Antibody substitutions against a Pseudanabaena tetratricopeptide repeat protein

How can antibody loops grip a helical surface that mixes greasy side chains with polar and charged ones? They must cover the nonpolar parts closely without leaving buried polar groups unpaired. That is the problem posed by this site on a tetratricopeptide repeat protein from Pseudanabaena.

Target sequence: MKCPVCRAIYRPSRINEDSRSIASTSCHRCGVDLAPLICLHDLALCHHREAIQSYISGDLMEAISQNQRAIALYSSNADFYVLAGQVFALLGELEEAIAAWHKAIEINPKHPKAGELLRILGIVPLV

Starting antibody Fv, with its heavy (VH) and light (VL) chains: VH: QVQLVQSGAEVKKPGSSVKVSCKASGGTLALLVLSWVRQAPGQGLEWMGGINRLMFIDNYAQKFQGRVTITADESTSTAYMELSSLRSEDTAVYYCAREKPYRSRSSSRYGFVMDIWGQGTTVTVSS VL: QSALTQPASVSASPGQSITISCTGTSSDIGGYNYVSWYQQHPGKAPKLLIFDVSRRPSGVSHRFSGSKSGNTASLTISGLQAEDEADYYCASYIRPNVHVFGTGTKVTVL

A model of the two together, with the target as the first chain:
Amino acid sequence: MKCPVCRAIYRPSRINEDSRSIASTSCHRCGVDLAPLICLHDLALCHHREAIQSYISGDLMEAISQNQRAIALYSSNADFYVLAGQVFALLGELEEAIAAWHKAIEINPKHPKAGELLRILGIVPLV
Amino acid sequence: QVQLVQSGAEVKKPGSSVKVSCKASGGTLALLVLSWVRQAPGQGLEWMGGINRLMFIDNYAQKFQGRVTITADESTSTAYMELSSLRSEDTAVYYCAREKPYRSRSSSRYGFVMDIWGQGTTVTVSS
Amino acid sequence: QSALTQPASVSASPGQSITISCTGTSSDIGGYNYVSWYQQHPGKAPKLLIFDVSRRPSGVSHRFSGSKSGNTASLTISGLQAEDEADYYCASYIRPNVHVFGTGTKVTVL
């Protein structure tokens, strides 16, 4: 997660369930409170997990709905766009699928799946 | 219109392997989700296995587990089915079929149907 | 898993109606509405006739209809014609990329 003010990388320190009260939610560089952003990302991850389960079961419309909620809460997670593209491609929405995977690469150029999925469609990933 | 064109007939000895190809006209999209189905002389259709390249899933009928491998090559728009340890009972016509998702009237979950079939490949296993 | 059970053959005269049964279990036909039917003429690849229990693809005659009750799906061919003489297979899609075919039914037009 990157700080929205100064772009420093934030890594929450979580050792166990009870360490939450010890972990700092402030950016180490500029001191801004990151707790609201962490909360939104955690909620987005819940919607994304529901989307993955729906996708695996073949409930493609529910997968879209839950994953769109994840993106609306936190738009900077590459995994959300990888899944969006997978669902769009299965539905035959190729332009949307390609756009989603390019967005995933823009967010994380080393994403393990986004480049492979573009190659499966016969498309060379943008660098 | 998508067409699936399979490789020619083969004659094999017991214990050998066969690799049947299935080339899609109109690009690799027909190869994203597909099944292989065989039909022994005078017998019914038997589902062998299938792949979904977008879900990273391959499934095989228990009867063929460990002997069959289904792959696809996006660069040539061609899918393959390899069956090893051939026996005389593997003499059959082998079909590839593209699977198409549809939204069910009775469920939020999508179904899949084999809507486009290859012409079939006759494999004869004889000593 | 085990094939879905169909009658081996059914015959009728032109203009009559026939019904082909397809019986499974709660793990396939009974538990899911992803039932399809395929027509196969001699020497030809199968052709999709019915999906989602009762829906017809574009270009399939309204003489073909499908239904399901409990563990049994049915294909009805009304107004039987000589060109309907073929083998017919039901299939059930039970989970992502897993299908089960029926044993097949030979339809003879007398």
């Amino acid at each position: 997660m990157k700080c929205p003010v100064c772009r420093a990388i934030y890594r929450p320190s979580r050792i166990n369930e009870d360490s939450r009260s010890i972990a700092s939610t402030s950016c180490h560089r500029c001191g801004v409170d990151l707790a609201p952003l962490i909360c939104l990302h955690d909620l987005a991850l819940c919607h994304h997990r529901e989307a993955i389960q729906s996708y695996i079961s073949g409930d493609l419309m529910e997968a879209i709905s839950q994953n769109q909620r994840a993106i609306a809460l936190y738009s900077s997670n590459a995994d959300f766009y990888v899944l969006a593209g997978q669902v769009f491609a299965l539905l035959g929405e190729l332009e949307e699928a390609i756009a989603a995977w390019h967005k995933a690469i823009e967010i994380n150029p080393k994403h393990p799946k986004a480049g492979e999925l573009l190659r499966i469609l016969g498309i060379v990933p943008l660098v | 219109q998508v067409q699936l064109v399979q490789s020619g007939a083969e004659v094999k000895k017991p214990g050998s392997s066969v690799k049947v190809s299935c080339k899609a006209s109109g690009g690799t999209l027909a190869l994203l989700v597909l099944s292989w189905v065989r039909q022994a002389p005078g017998q019914g259709l038997e589902w062998m296995g299938g792949i979904n390249r977008l879900m990273f899933i391959d499934n095989y009928a228990q009867k063929f587990q460990g002997r069959v491998t289904i792959t696809a090559d996006e660069s040539t728009s061609t899918a393959y089915m390899e069956l090893s340890s051939l026996r005389s009972e593997d003499t059959a016509v082998y079909y590839c079929a593209r699977e198409k998702p549809y939204r069910s009237r009775s469920s939020s979950r999508y179904g899949f149907v084999m809507d486009i079939w290859g012409q079939g490949t006759t494999v004869t296993v004889s000593s | 898993q085990s094939a879905l059970t169909q009658p081996a053959s059914v015959s009728a005269s032109p203009g009559q109606s026939i019904t082909i049964s397809c019986t499974g279990t709660s793990s396939d036909i009974g538990g899911y509405n992803y039932v399809s039917w395929y027509q196969q003429h001699p020497g030809k690849a199968p052709k999709l006739l019915i999906f989602d229990v009762s829906r017809r693809p574009s270009g399939v005659s309204h003489r073909f209809s499908g239904s399901k009750s409990g563990n049994t799906a049915s294909l009805t061919i009304s107004g039987l014609q000589a060109e309907d003489e073929a083998d017919y297979y039901c299939a059930s899609y039970i989970r992502p990329n897993v299908h089960v075919f029926g044993t097949g039914t030979k339809v003879t037009v007398l």

All structures here are computed, so read every effect on binding as a prediction, not a measurement. Residues are numbered sequentially along each chain, without an antibody numbering scheme.

At the outset, heavy CDR-H2 lies against target Tyr55, Gln86, Ala89, Leu90 and Leu117, while CDR-H3 meets the target loop at Gly58 and Asp59. Each candidate is built on, and compared with, the baseline, meaning the best design so far.

1. Heavy Val33, in CDR-H1, only grazes target Leu90. Does heavy V33W make the association less stable? Result: No, predicted stability is about the same, and the baseline stays. Trp33 packs on target Leu90, and heavy Leu54, Met55 and Pro101 gain contacts with target Trp101, Ile56 and Leu90, respectively. The ring seems to fit, but the added contact brings no clear benefit.

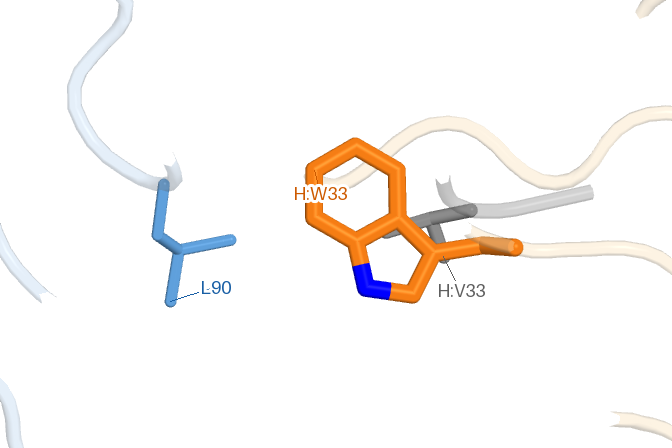
Heavy V33W beside target Leu90, with the old side chain gray, the new one orange and target residues blue. Here and below, any dashes link polar atoms that lie close in one sampled model; a bond that most other predictions lack is treated as absent in the text.

2. Consider heavy T28L + L32K + L54I + R109P. Thr28 brushes target Ile120 and Leu121, Leu32 rests on Leu121, and Arg109 on Asp59. Heavy Leu54 packs on target Ala89 and Leu90, its backbone hydrogen-bonded to Tyr55 and Gln86. Is this set likely to harm binding? Result: Yes, it is predicted to be very harmful, and the model cannot place the antibody reliably. A charge beside target Leu121 or a proline in CDR-H3 could be responsible, but no substitution can be singled out.

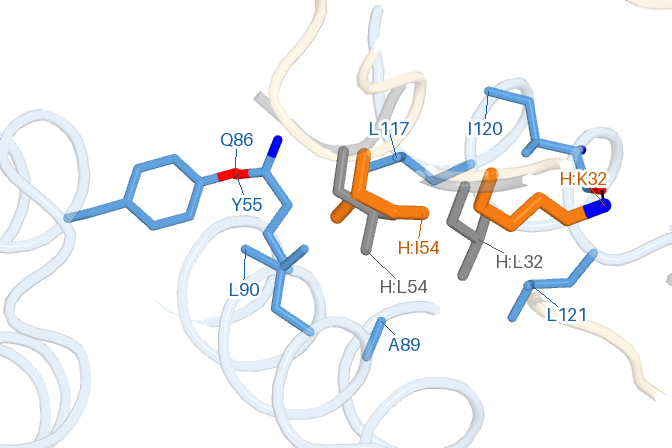
Heavy L54I and L32K near target Tyr55, Gln86, Ala89, Leu90 and Leu121.

3. Heavy L29I + R53Y + F56Y + R109W replaces residues that touch target Leu94, Ile120, Lys113 with Leu117, and Asp59, respectively. What is the consequence for binding? Result: Greatly reduced binding is predicted, with no dependable arrangement of the complex. Trading flexible, positive arginines for aromatic rings may suit this partly acidic surface poorly, though the effects cannot be separated.

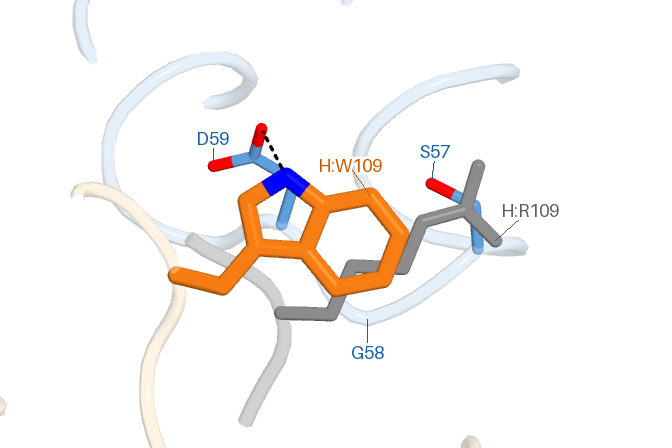
Heavy R109W by target Ser57, Gly58 and Asp59.

4. Heavy Met55, in CDR-H2, packs on target Tyr55 and Leu90, and its backbone hydrogen-bonds to that tyrosine. Is the binder improved by heavy M55V? Result: It appears not; predicted binding worsens, and the docking becomes uncertain. Valine is shorter and branches next to the backbone, so it may be unable to reach where methionine does.

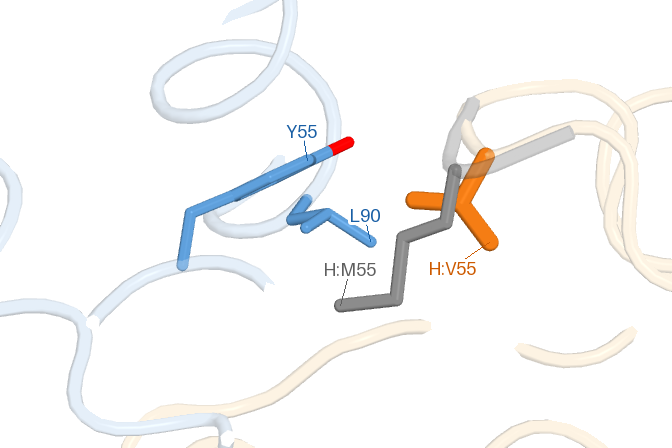
Heavy M55V with target Tyr55 and Leu90.

5. Take heavy L29Q + V33D + S108P + light P96R. Heavy Leu29 packs on target Leu94, heavy Val33 skims Leu90, and heavy Ser108 hydrogen-bonds to Asp59. Light Pro96, in CDR-L3, lightly touches target Ile56 and Ser57. If the baseline acquires these, which way does binding move? Result: Downward, the model predicts, and no clear binding position emerges. The set puts polar groups near leucines and removes a hydrogen-bonding hydroxyl, either of which might contribute.

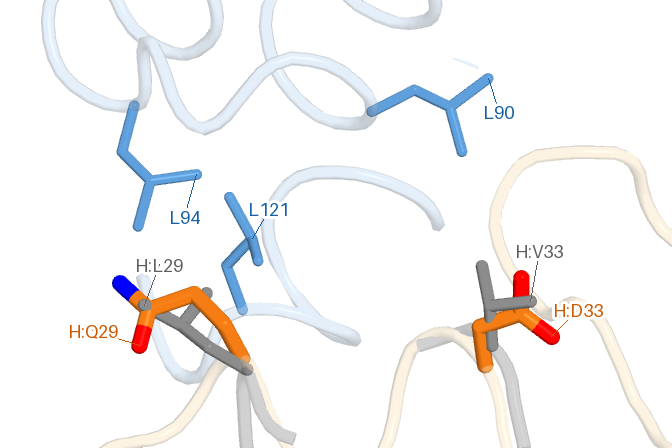
Heavy L29Q and V33D near target Leu90, Leu94 and Leu121.

6. Heavy Arg109, in CDR-H3, lies against target Asp59. Does heavy R109K make the association less stable? Result: No, computed stability is about the same, so the baseline keeps arginine. Lysine also packs on target Asp59, suggesting that either long, positive side chain serves here.

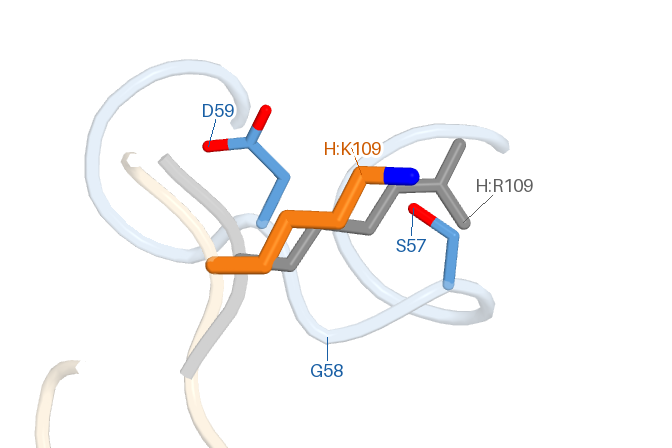
Heavy R109K alongside target Ser57, Gly58 and Asp59.

7. In heavy L29F + N52I + R53W + F56I, the outgoing Leu29 touches target Leu94, Asn52 just reaches Leu90, Arg53 rests on Ile120, and Phe56 covers Lys113 and Leu117. Is the combination likely to be harmful? Result: Yes, severely so in the prediction, which yields no trustworthy complex. Reshaping so much of CDR-H2 may spoil its fit, and extra hydrophobicity is no substitute for shape.

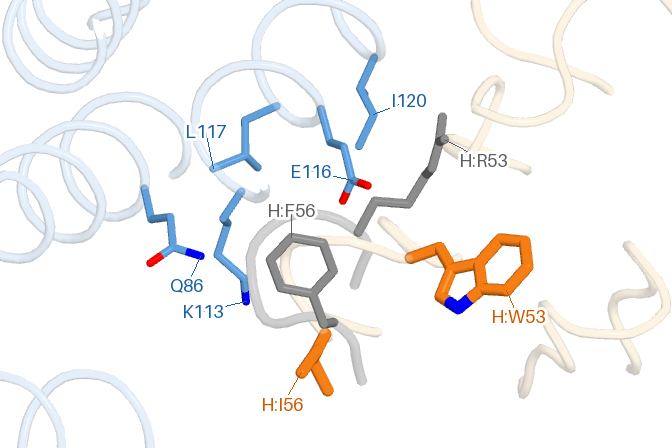
Heavy F56I and R53W near target Gln86, Lys113, Glu116, Leu117 and Ile120.

8. Heavy M55I alters the methionine resting on target Tyr55 and Leu90. What does it mean for binding? Result: Reduced binding is predicted, and the antibody's placement is unresolved. Isoleucine is close to methionine in size, so branching may matter more than the volume lost with valine.

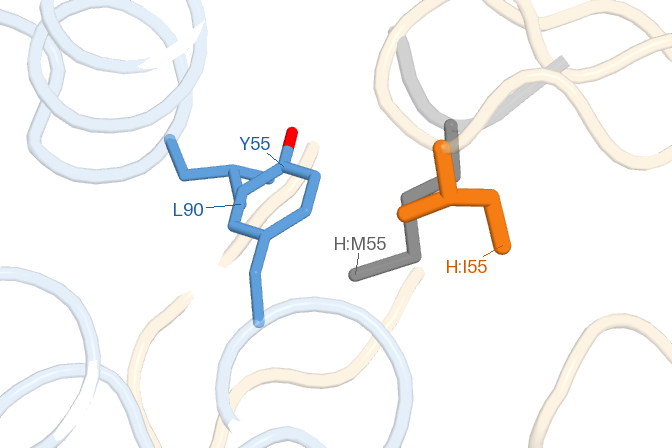
Heavy M55I next to target Tyr55 and Leu90.

9. Heavy Leu54 sits on target Ala89 and Leu90, with backbone hydrogen bonds to Tyr55 and Gln86. Is the binder improved by heavy L54W? Result: It appears not; modelled binding worsens, without a well-defined docking. The indole ring is probably too bulky to fit while the backbone keeps its polar partners.

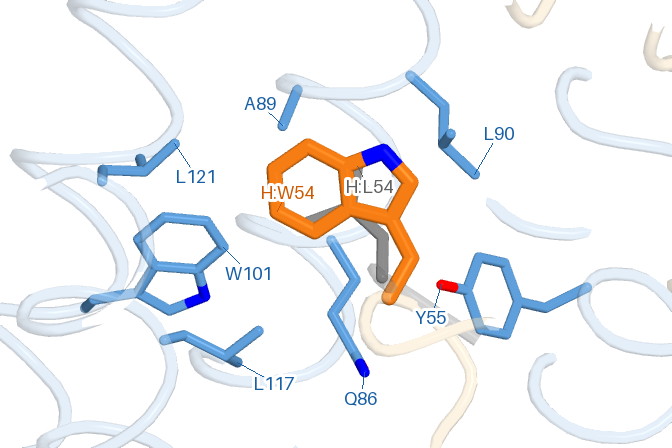
Heavy L54W among target Tyr55, Gln86, Ala89, Leu90, Trp101, Leu117 and Leu121.

10. Heavy L29F + M55K + S108G + G111N changes Leu29 on target Leu94, Met55 on target Tyr55 and Leu90, and Ser108, which bonds to target Asp59. Heavy Gly111 has no lasting target contact. Which way would binding move? Result: Sharply downward, most likely, and the complex cannot be modelled with confidence. Lysine brings charge to methionine's nonpolar seat, a plausible cost that this candidate does not isolate.

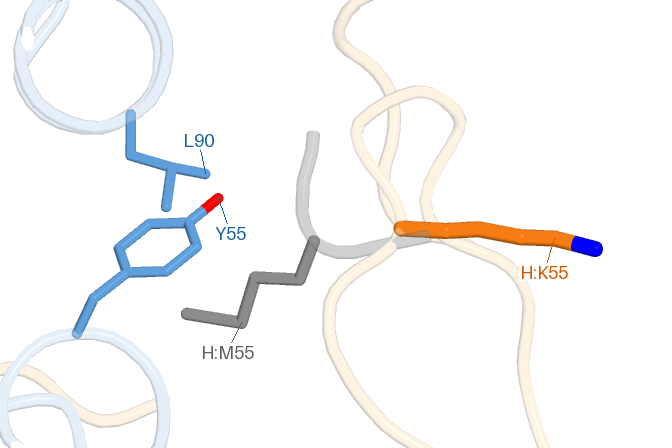
Heavy M55K facing target Tyr55 and Leu90.

11. Heavy L54I alone swaps in an isomer of the leucine that packs on target Ala89 and Leu90 and bonds through its backbone to Tyr55 and Gln86. Does it make the association less stable? Result: No, the association is predicted to become far more stable, and this is the new baseline. Ile54 keeps the backbone bond to target Gln86 and now packs on that residue as well as Ala89 and Leu90, although the bond to Tyr55 goes. Branching nearer the backbone may give a snugger fit or steady the loop. Candidate 2 also carried L54I, so its companions there apparently overwhelmed the benefit.

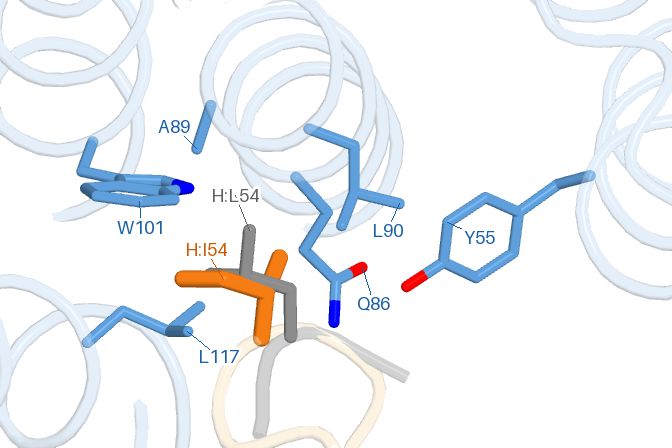
Heavy L54I among target Tyr55, Gln86, Ala89, Leu90, Trp101 and Leu117.

12. In this baseline, heavy Met55 still packs on target Tyr55 and Leu90. Is heavy M55L likely to be harmful? Result: Yes, a large loss is predicted, and the binding position becomes unclear. Valine, isoleucine and leucine all fare worse, which suggests a need for methionine's slender, flexible, unbranched chain.

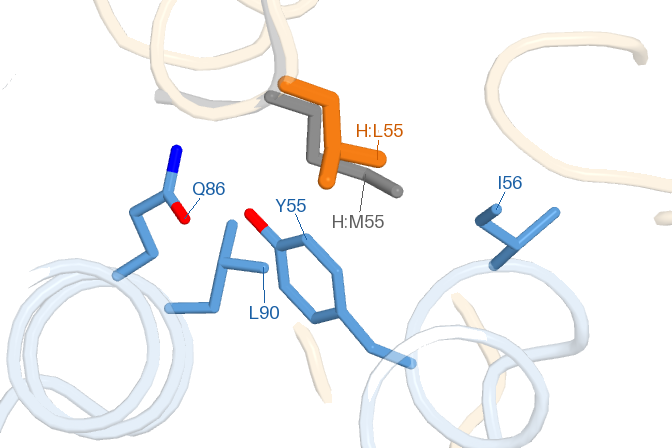
Heavy M55L near target Tyr55, Ile56, Gln86 and Leu90.

13. Consider heavy I54M + F56L + R109K + Y110M. Ile54 contacts target Gln86, Ala89 and Leu90, and Phe56 covers target Lys113, Glu116 and Leu117. Heavy Arg109 bonds to the backbone of target Ser57 and packs on Gly58 and Asp59. Heavy Tyr110 pairs backbones with target Gly58 and packs on Leu60 and Leu91. What follows for binding? Result: Reduced binding is predicted, so the baseline stands. Met54 reaches further, to target Trp101, Leu117 and Ile120, and regains the bond to Tyr55. However, heavy Leu56 makes no steady contact, Lys109 retains only target Asp59, and Met110 loses target Leu91. These losses may outweigh the gains at position 54 and elsewhere.

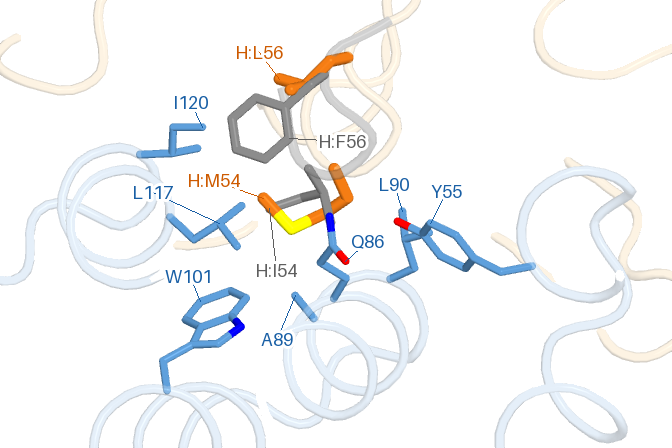
Heavy I54M and F56L near target Tyr55, Gln86, Ala89, Leu90, Trp101, Leu117 and Ile120.

14. In heavy L32P + Y110I + V113A + light Y34R, heavy Leu32 starts on target Leu121, and heavy Tyr110 on Leu60 and Leu91, with a backbone bond to Gly58. Heavy Val113 and light Tyr34 have no regular target contact. Is the binder improved? Result: It appears so; predicted binding strengthens, and the whole set enters the baseline. Pro32 packs on target Ile120. Ile110 keeps the backbone bond and packs on target Gly58, Leu60 and Leu90, while heavy Ala113 and light Arg34 remain out of steady contact. Heavy Arg53 gains a salt bridge to target Glu116 and heavy Arg103 packs on Leu91, but heavy Ser108 loses its bond to Asp59. The loops may settle better overall, though no one substitution can take the credit.

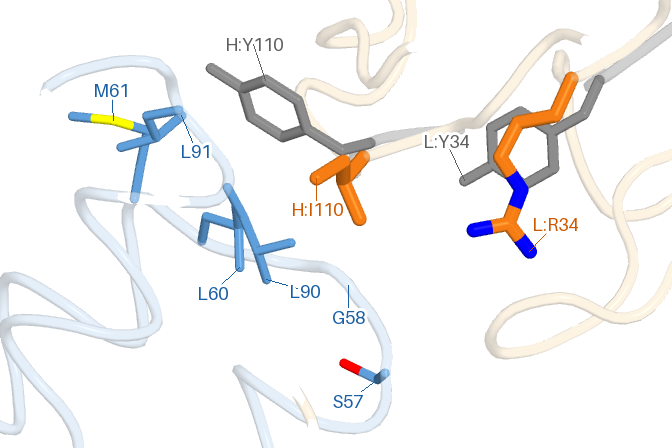
Heavy Y110I and light Y34R, shown with target Ser57, Gly58, Leu60, Met61, Leu90 and Leu91.

The best design carries heavy L32P + L54I + Y110I + V113A + light Y34R. It is predicted to bind far better than the start, with moderate confidence in the modelled interface.

Final sequences: VH: QVQLVQSGAEVKKPGSSVKVSCKASGGTLALPVLSWVRQAPGQGLEWMGGINRIMFIDNYAQKFQGRVTITADESTSTAYMELSSLRSEDTAVYYCAREKPYRSRSSSRIGFAMDIWGQGTTVTVSS VL: QSALTQPASVSASPGQSITISCTGTSSDIGGYNRVSWYQQHPGKAPKLLIFDVSRRPSGVSHRFSGSKSGNTASLTISGLQAEDEADYYCASYIRPNVHVFGTGTKVTVL

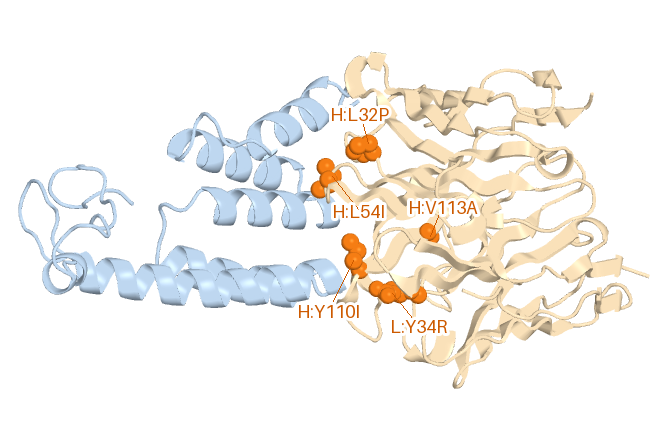
The whole final complex, with the target pale blue, the binder pale orange and side chains that differ from the start as orange spheres.

What does this target want? The predictions favor a closely fitted, nonpolar CDR-H2 tip, with the clearest evidence for isoleucine at heavy 54, against target Gln86, Ala89 and Leu90, and methionine at heavy 55, against target Tyr55 and Leu90. Less direct evidence supports heavy Phe56 over target Lys113 and Leu117, heavy Arg53 by Glu116, and heavy Pro32 on Ile120.

In CDR-H3, the models favor a long, positive side chain at heavy 109 near target Asp59, and a hydrophobic residue at heavy 110 that covers target Leu60 while pairing backbones with Gly58. They disfavor tryptophan at heavy 54 and branched aliphatic residues at heavy 55, and, more tentatively, new charges beside the target's leucines. Additional contacts alone do not ensure better predicted binding.